# Substitutions in a nanobody modelled against a DUF5666 protein

The target is a DUF5666 domain-containing protein from Propionivibrio.

Target sequence: MRSLLLNALCATVFAFSATTALAADVKMVGVVEKIQLAPDGKSAKATLKDNKSGNSVVLSIGDDETLDKFKDKRIQVGDEIRARFDDAGGNNQSKSFRKTAGC

Starting nanobody, with residues numbered sequentially along the chain: QVQLQESGGGLVQPGGSLRLSCAASGSNLSDALVGWYRQVPGKERELVATIADDDEKYFADSARGRFTISRGNAKNTVYLQMNNLKPEDTAVYYCWSFDFNPPDGSTWGQGTQVTVSS

The predicted pose of the binder on its target:
């Protein structure tokens, strides 16, 4: 009985949604509200205001390229960022953090 | 590449209304997050409103309740209806779009002046 219902439910569920191959991989465009560098300069928290929802989202930054851009002000408060991050661990770990307005 | 052109700006008295239009060429806006920024000279640009591809809408506090945003019947136009305008709304208004599909990025219009003055 359960196997027949499971097959029907799987087909129905897949018909209603676009494929979300990167479900734990969140894409966002937002404006930097705050940057908090760690004292050792090896990590940071960046707060973005989501252009879609208006909600503030805190991202964890650990890559040297982005950290260097914080340190030398190539990215600063007020800049618009396209970001990709993993929200599965509860810390919104950044995978990509790039300024949009300088292209 | 998409290009954006704003229209509908002008001079209006306090309490008046204007409808801004943003038209895309080279592509359409159906899959993009689209919105409006404004800028007063000497200040940073301020996000005013956005409309997502699923019609989810966001408004800054300064606009909520007075402005509405909508897509046109063609998938290449977005409108900002501004009601009960105040002198503080005086700014250059920029249409802005962001496409999350590769090559992802933002596009800006040239801006349209809105002036609210008695």

All structures and binding effects described here come from computation, not from measurement.

1. P102S, in CDR3 of the starting nanobody, is predicted to improve binding. P102 makes no persistent contact with the target, whereas the backbone of S102 hydrogen-bonds to target R82. The rest of the loop changes partners too. Binder F100 gains a backbone hydrogen bond to R82 and binder S106 a hydrogen bond to target E80, while binder D104 gives up its packing and salt bridge with R82. Proline restricts the backbone, so replacing it plausibly lets the loop settle into a shape whose hydrogen bonds outweigh the lost ion pair. This mutant becomes the parent, the design against which the next one is compared.

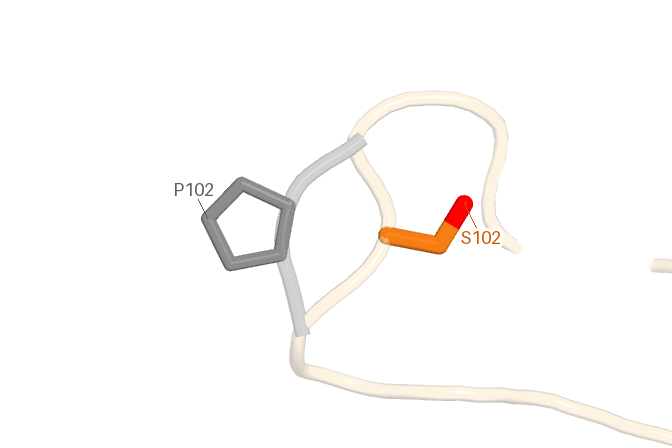
P102S in close-up, with the old side chain gray and the new one orange; target residues, blue in these views, are too distant to be drawn here. Each close-up shows one of several predicted models, with close polar atoms joined by dashes; only those that persist from model to model count as bonds in the text.

2. With A52R in CDR2, predicted binding is much weaker. In the parent, binder A52 rests against the target residue of the same number, K52. The mutant cannot be placed reliably on the target, so its new contacts are unknown. Arginine is far longer than alanine and would bring a positive charge up to a lysine, making crowding and repulsion both reasonable explanations. The parent keeps A52.

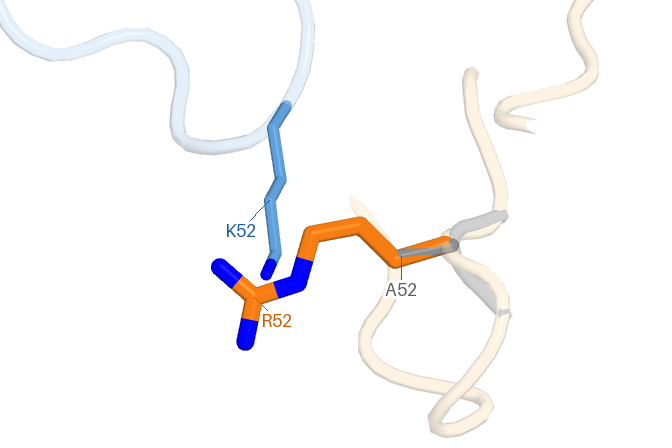
A52R overlaid on the parent's pose, beside target K52.

3. The CDR1 mutant N28D ranks higher than the parent. Neither asparagine nor aspartate at this position touches the target consistently, so the contacts do not explain the gain. The two side chains are nearly the same shape, but aspartate is negatively charged. It might act at a distance on a target surface bearing several lysines, or alter the conformation of CDR1, though both ideas are conjecture. N28D is carried forward alongside P102S.

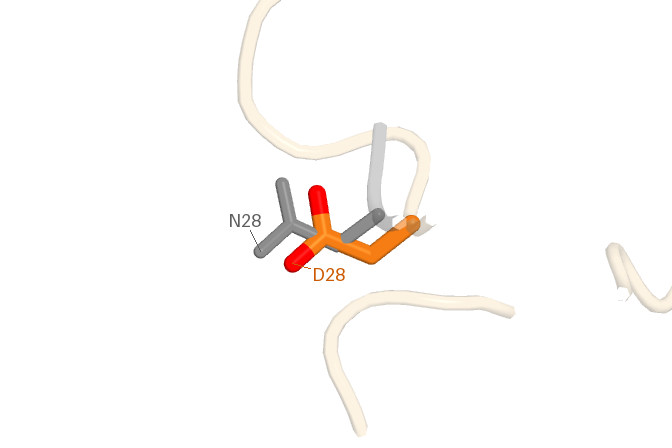
N28D in close-up, with no target residue near enough to be drawn.

4. The triple substitution L33K/P103I/G105Q is predicted to be strongly deleterious. In the parent, L33 of CDR1 lies against target N51 and K52, while P103 and G105 of CDR3 only graze target R82. No dependable binding arrangement emerges for the mutant. A lysine at 33 would replace a hydrophobic contact with a positive charge near target K52, and exchanging a proline and a glycine could reshape CDR3. Because the three changes arrive together, the loss cannot be assigned to any one of them. None is retained.

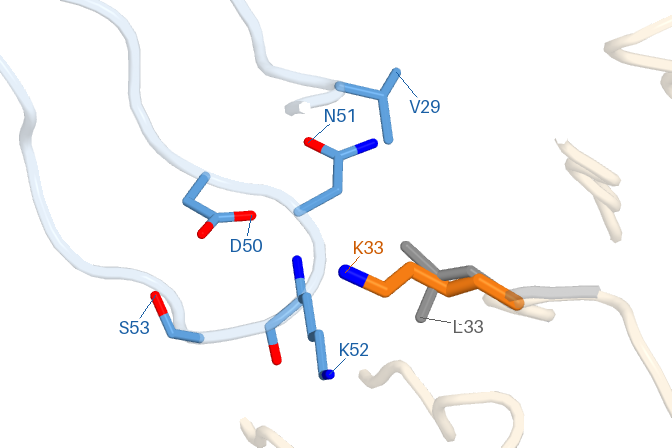
L33K overlaid on the parent's pose, with target V29, D50, N51, K52 and S53.

5. The modelled interface deteriorates sharply with W96F. Binder W96, at the base of CDR3, presses against target V29, N51 and E80 and donates a hydrogen bond to E80. With phenylalanine there, the position of the nanobody on the target becomes uncertain. Phenylalanine is still aromatic, but it is smaller and lacks the indole NH, so it probably covers this mixed polar and nonpolar patch less completely and cannot supply the same hydrogen bond. A substitution that looks conservative can remove two useful features at once. W96 stays.

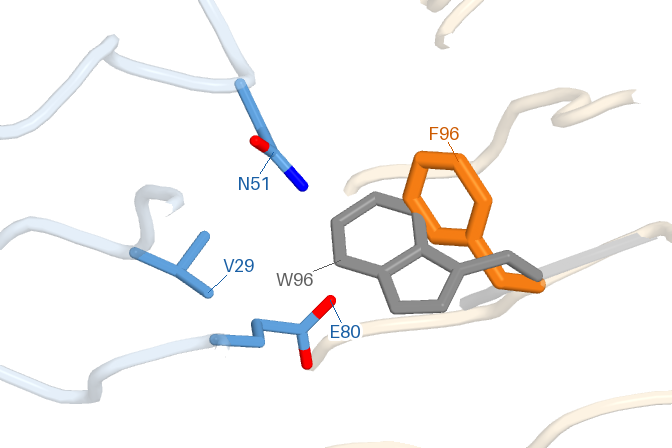
W96F overlaid on the parent's pose, with target V29, N51 and E80.

6. Y58T, in CDR2, ranks far below the parent. Binder Y58 lies across target S53 and G54, and the threonine mutant yields no trustworthy complex from which to read new contacts. Serine and glycine offer little side-chain bulk, so a broad, flat ring is well suited to lying close along this stretch of the target. Threonine keeps a hydroxyl group but is probably too short to reach the same surface. The parent is unchanged.

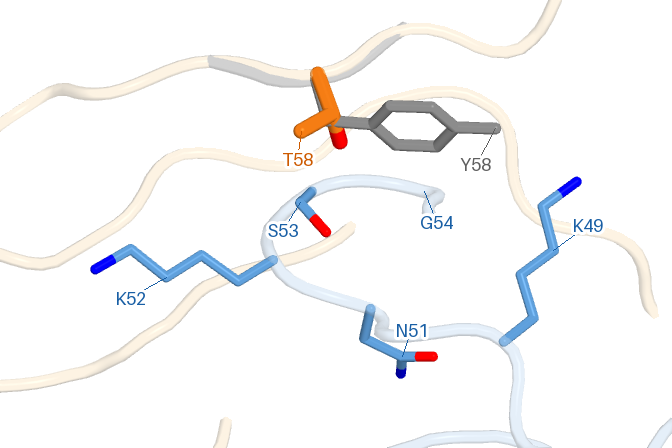
Y58T overlaid on the parent's pose, with target K49, N51, K52, S53 and G54.

7. Predicted binding is much stronger with L33I. Binder L33 contacts both N51 and K52 of the target, whereas I33 contacts only K52, and the nanobody shifts on the target. In the framework, Y37 exchanges its hydrogen bonds to target N51 and E80 for one to the backbone of N51, and L47 moves from target N51 to S53. Binder T50 in CDR2 gains a hydrogen bond to the backbone of target K52. Isoleucine has the same size as leucine but branches closer to the main chain, and that difference in shape appears to let the nanobody seat itself better against this target loop. The benefit seems to lie in the whole rearrangement, since residue 33 itself touches less of the loop than before. L33I joins the parent.

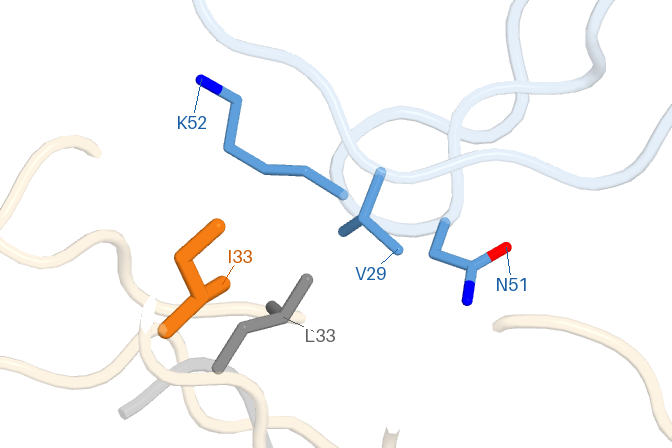
L33I in close-up, with target V29, N51 and K52.

8. D53P, in CDR2, is predicted to be roughly neutral. Binder D53 has no lasting contact with the target, and P53 has none either. Removing a negative charge and constraining the backbone is a considerable chemical change, so the result suggests that this position contributes little to the interface and that the loop can accommodate a proline. With no clear advantage, the substitution is not adopted here.

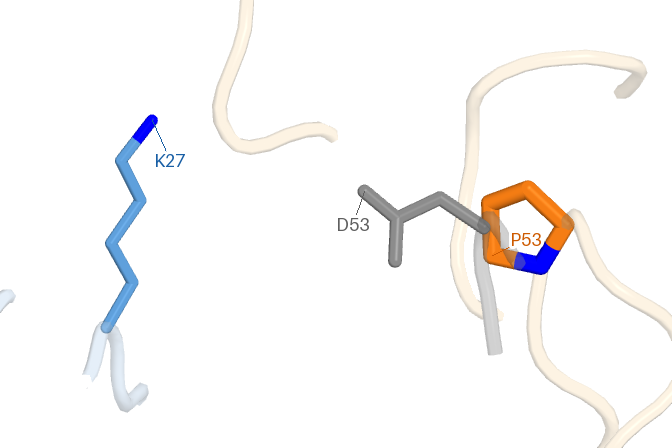
D53P in close-up, with target K27.

9. S106Y is predicted to impair binding severely. In the parent, S106 of CDR3 hydrogen-bonds to target E80 through both its backbone and its side chain. The tyrosine mutant has no well-defined placement on the target. Tyrosine also carries a hydroxyl, but at the far end of a bulky ring, where it is unlikely to reproduce the close approach that serine makes to the glutamate. The ring may also crowd its neighbours and displace the backbone bond. S106 is kept.

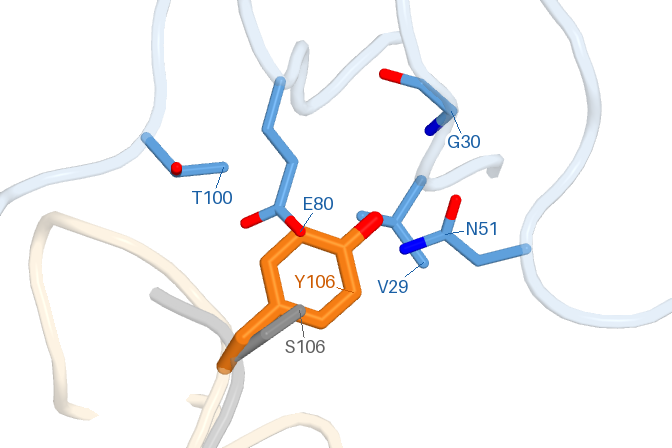
S106Y overlaid on the parent's pose, with target V29, G30, N51, E80 and T100.

10. F98R ranks much lower than the parent. Binder F98, in CDR3, nestles against target V29, R82 and T100, and with arginine in its place the complex can no longer be modelled with confidence. A phenyl ring suits both the nonpolar valine and the target arginine, whose long chain and flat charged group can lie against an aromatic face. A binder arginine would give up that ring and put like charges together. Target E80 is nearby, but any attraction to it is evidently not enough to compensate. The parent retains F98.

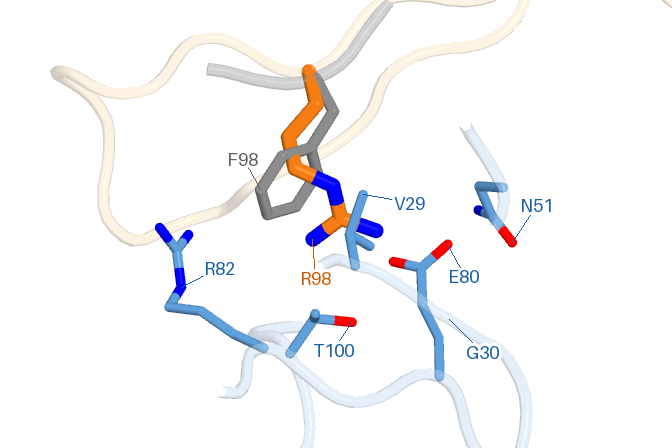
F98R overlaid on the parent's pose, with target V29, G30, N51, E80, R82 and T100.

11. With S102G, the modelled interface deteriorates. The backbone of binder S102 hydrogen-bonds to target R82, whereas that of G102 bonds to target K45. The nanobody shifts, and binder F100 loses its contact with target V29. Since serine outperforms both proline and glycine here, greater flexibility is not sufficient in itself. One reading is that proline holds the loop in a less suitable shape, while glycine gives it enough freedom to stray from R82. S102 remains in the parent.

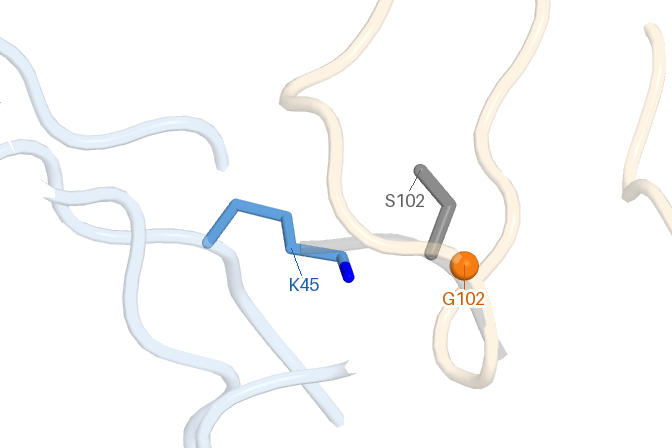
S102G with the parent overlaid on the mutant's pose, beside target K45.

12. Combining W96Y/F98W/S106K in CDR3 makes predicted binding far weaker. In the current parent, W96 sits against target V29 and N51, F98 against target V29, R82 and T100, and S106 hydrogen-bonds to target E80. The mutant's contacts cannot be established reliably. Positions 96 and 98 both remain aromatic, and a lysine could in principle pair with E80, yet every side chain changes size in a closely fitted region. The individual effects cannot be separated, although each position has also fared badly with a different single substitution. All three changes are discarded.

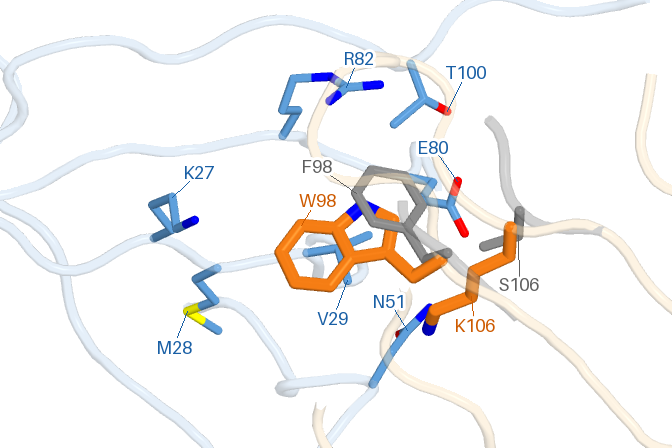
F98W and S106K overlaid on the parent's pose, with target K27, M28, V29, N51, E80, R82 and T100.

13. The mutant D99Y ranks about level with the parent. Binder D99, in CDR3, only brushes target R82, while Y99 forms a backbone hydrogen bond to it. That bond does not use the tyrosine ring, and it brings no clear gain, perhaps because the loss of a negative charge near the arginine offsets it. Lying between the closely engaged F98 and F100, this side chain seems to matter little, at least for this exchange. D99 is retained.

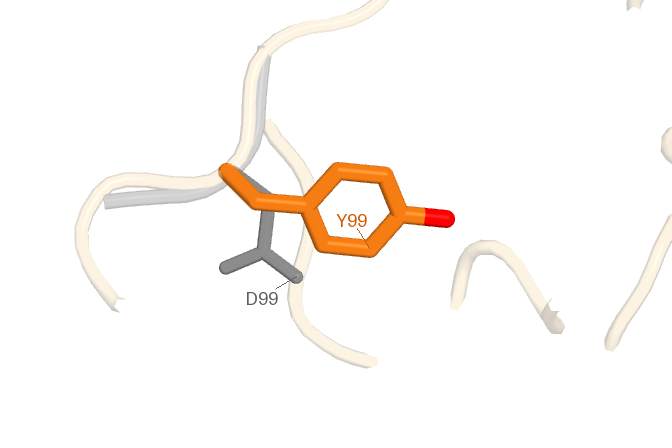
D99Y in close-up, with no target residue near enough to be drawn.

14. D104E leaves predicted binding essentially unchanged. By this stage binder D104 engages target R82 through a backbone hydrogen bond, and E104 does the same. Glutamate preserves the charge and adds reach, but it does not restore the salt bridge seen in the starting design. A contact made by the main chain can be indifferent to such a small side-chain change. The parent keeps D104.

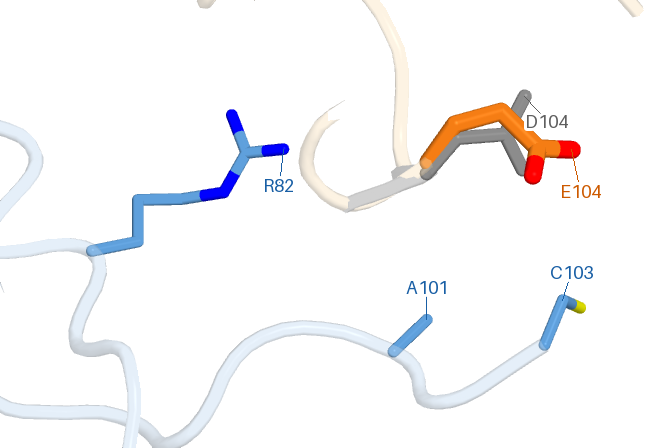
D104E in close-up, with target R82, A101 and C103.

15. A52T/D53P/D104G is predicted to be beneficial. In the current parent, binder A52 only skims target K52, whereas T52 makes a fuller contact with it. Binder P53, like D53, stays clear of the interface, and G104 preserves the backbone hydrogen bond that D104 makes to target R82. Threonine may fill a small space beside the lysine without the length or charge of the arginine tried earlier, and glycine may ease the turn in CDR3. D53P is neutral alone, which points toward the other two substitutions or their combination, but neither is tested separately. All three are carried forward.

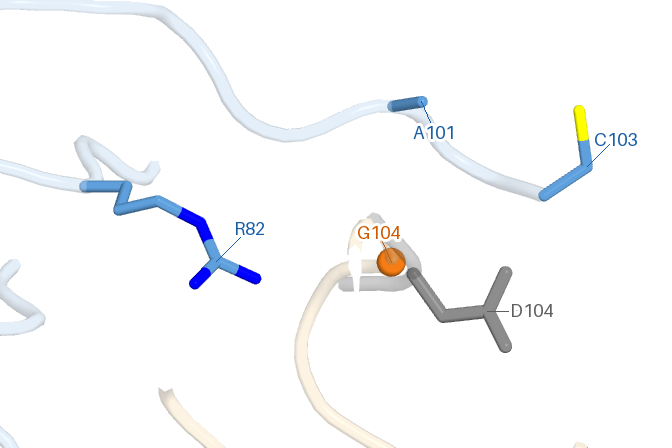
D104G in close-up, with target R82, A101 and C103.

16. F100N, in CDR3, is predicted to impair binding greatly. The ring of binder F100 spreads over target K27, M28 and V29, and its backbone hydrogen-bonds to target R82. The asparagine mutant does not settle into a credible complex. Asparagine could in principle make the same backbone bond, so the likelier cause is the loss of a large nonpolar surface against the target strand. A short polar amide is a poor replacement for that ring, and F100 stays.

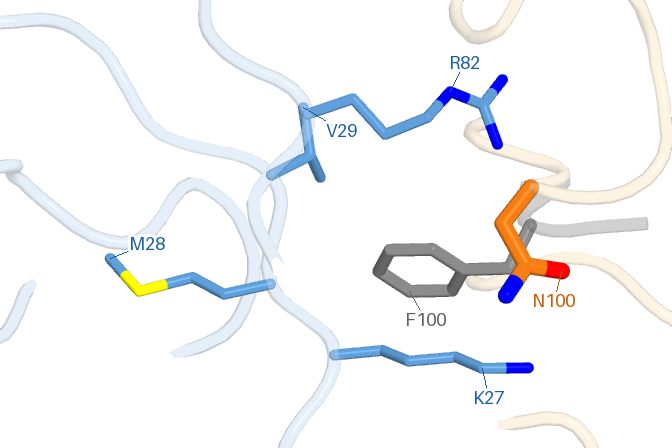
F100N overlaid on the parent's pose, with target K27, M28, V29 and R82.

The best design overall is mutant 15, which carries N28D/L33I/A52T/D53P/P102S/D104G. It ranks far above the starting nanobody, and its interface is modelled with confidence.

Final sequence: QVQLQESGGGLVQPGGSLRLSCAASGSDLSDAIVGWYRQVPGKERELVATITPDDEKYFADSARGRFTISRGNAKNTVYLQMNNLKPEDTAVYYCWSFDFNSPGGSTWGQGTQVTVSS

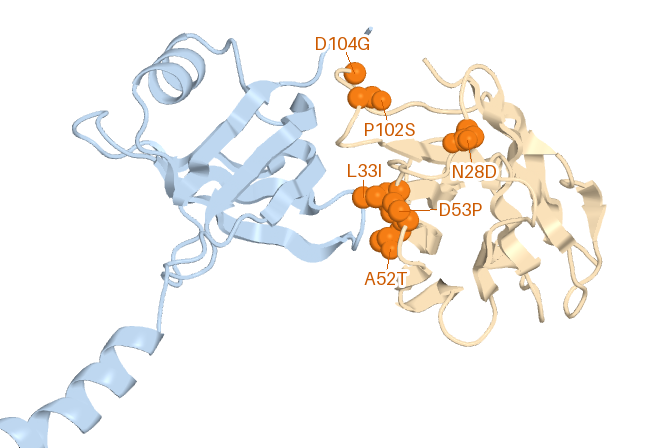
The whole final complex, with the target pale blue, the binder pale orange and the side chains that differ from the start shown as orange spheres.

Against this target, the predictions favor an aromatic core in CDR3: W96 against target V29 and N51, F98 against V29 and R82, and F100 along K27, M28 and V29. Around that core they favor serine at 106, bonded to target E80, and a loop shape that presents the backbone of binder residues 100, 102 and 104 to target R82. Serine serves better than proline or glycine at 102, and the best design needs no acidic side chain at 104.

On the target loop from N51 to S53, the predictions favor compact, uncharged side chains beside K52, namely isoleucine at binder position 33 and, less certainly, threonine at 52. Binder Y58 supplies a ring against target K52 and S53, L47 contacts S53, and Y37 and T50 hydrogen-bond to the loop's backbone. Aspartate is preferred to asparagine at binder position 28 for reasons that remain unclear, while positions 53 and 99 tolerate the changes tried. The predictions disfavor shrinking the aromatic residues at binder positions 58, 96 and 100, putting a bulky side chain at 106, and introducing positive charge next to target K52 or R82.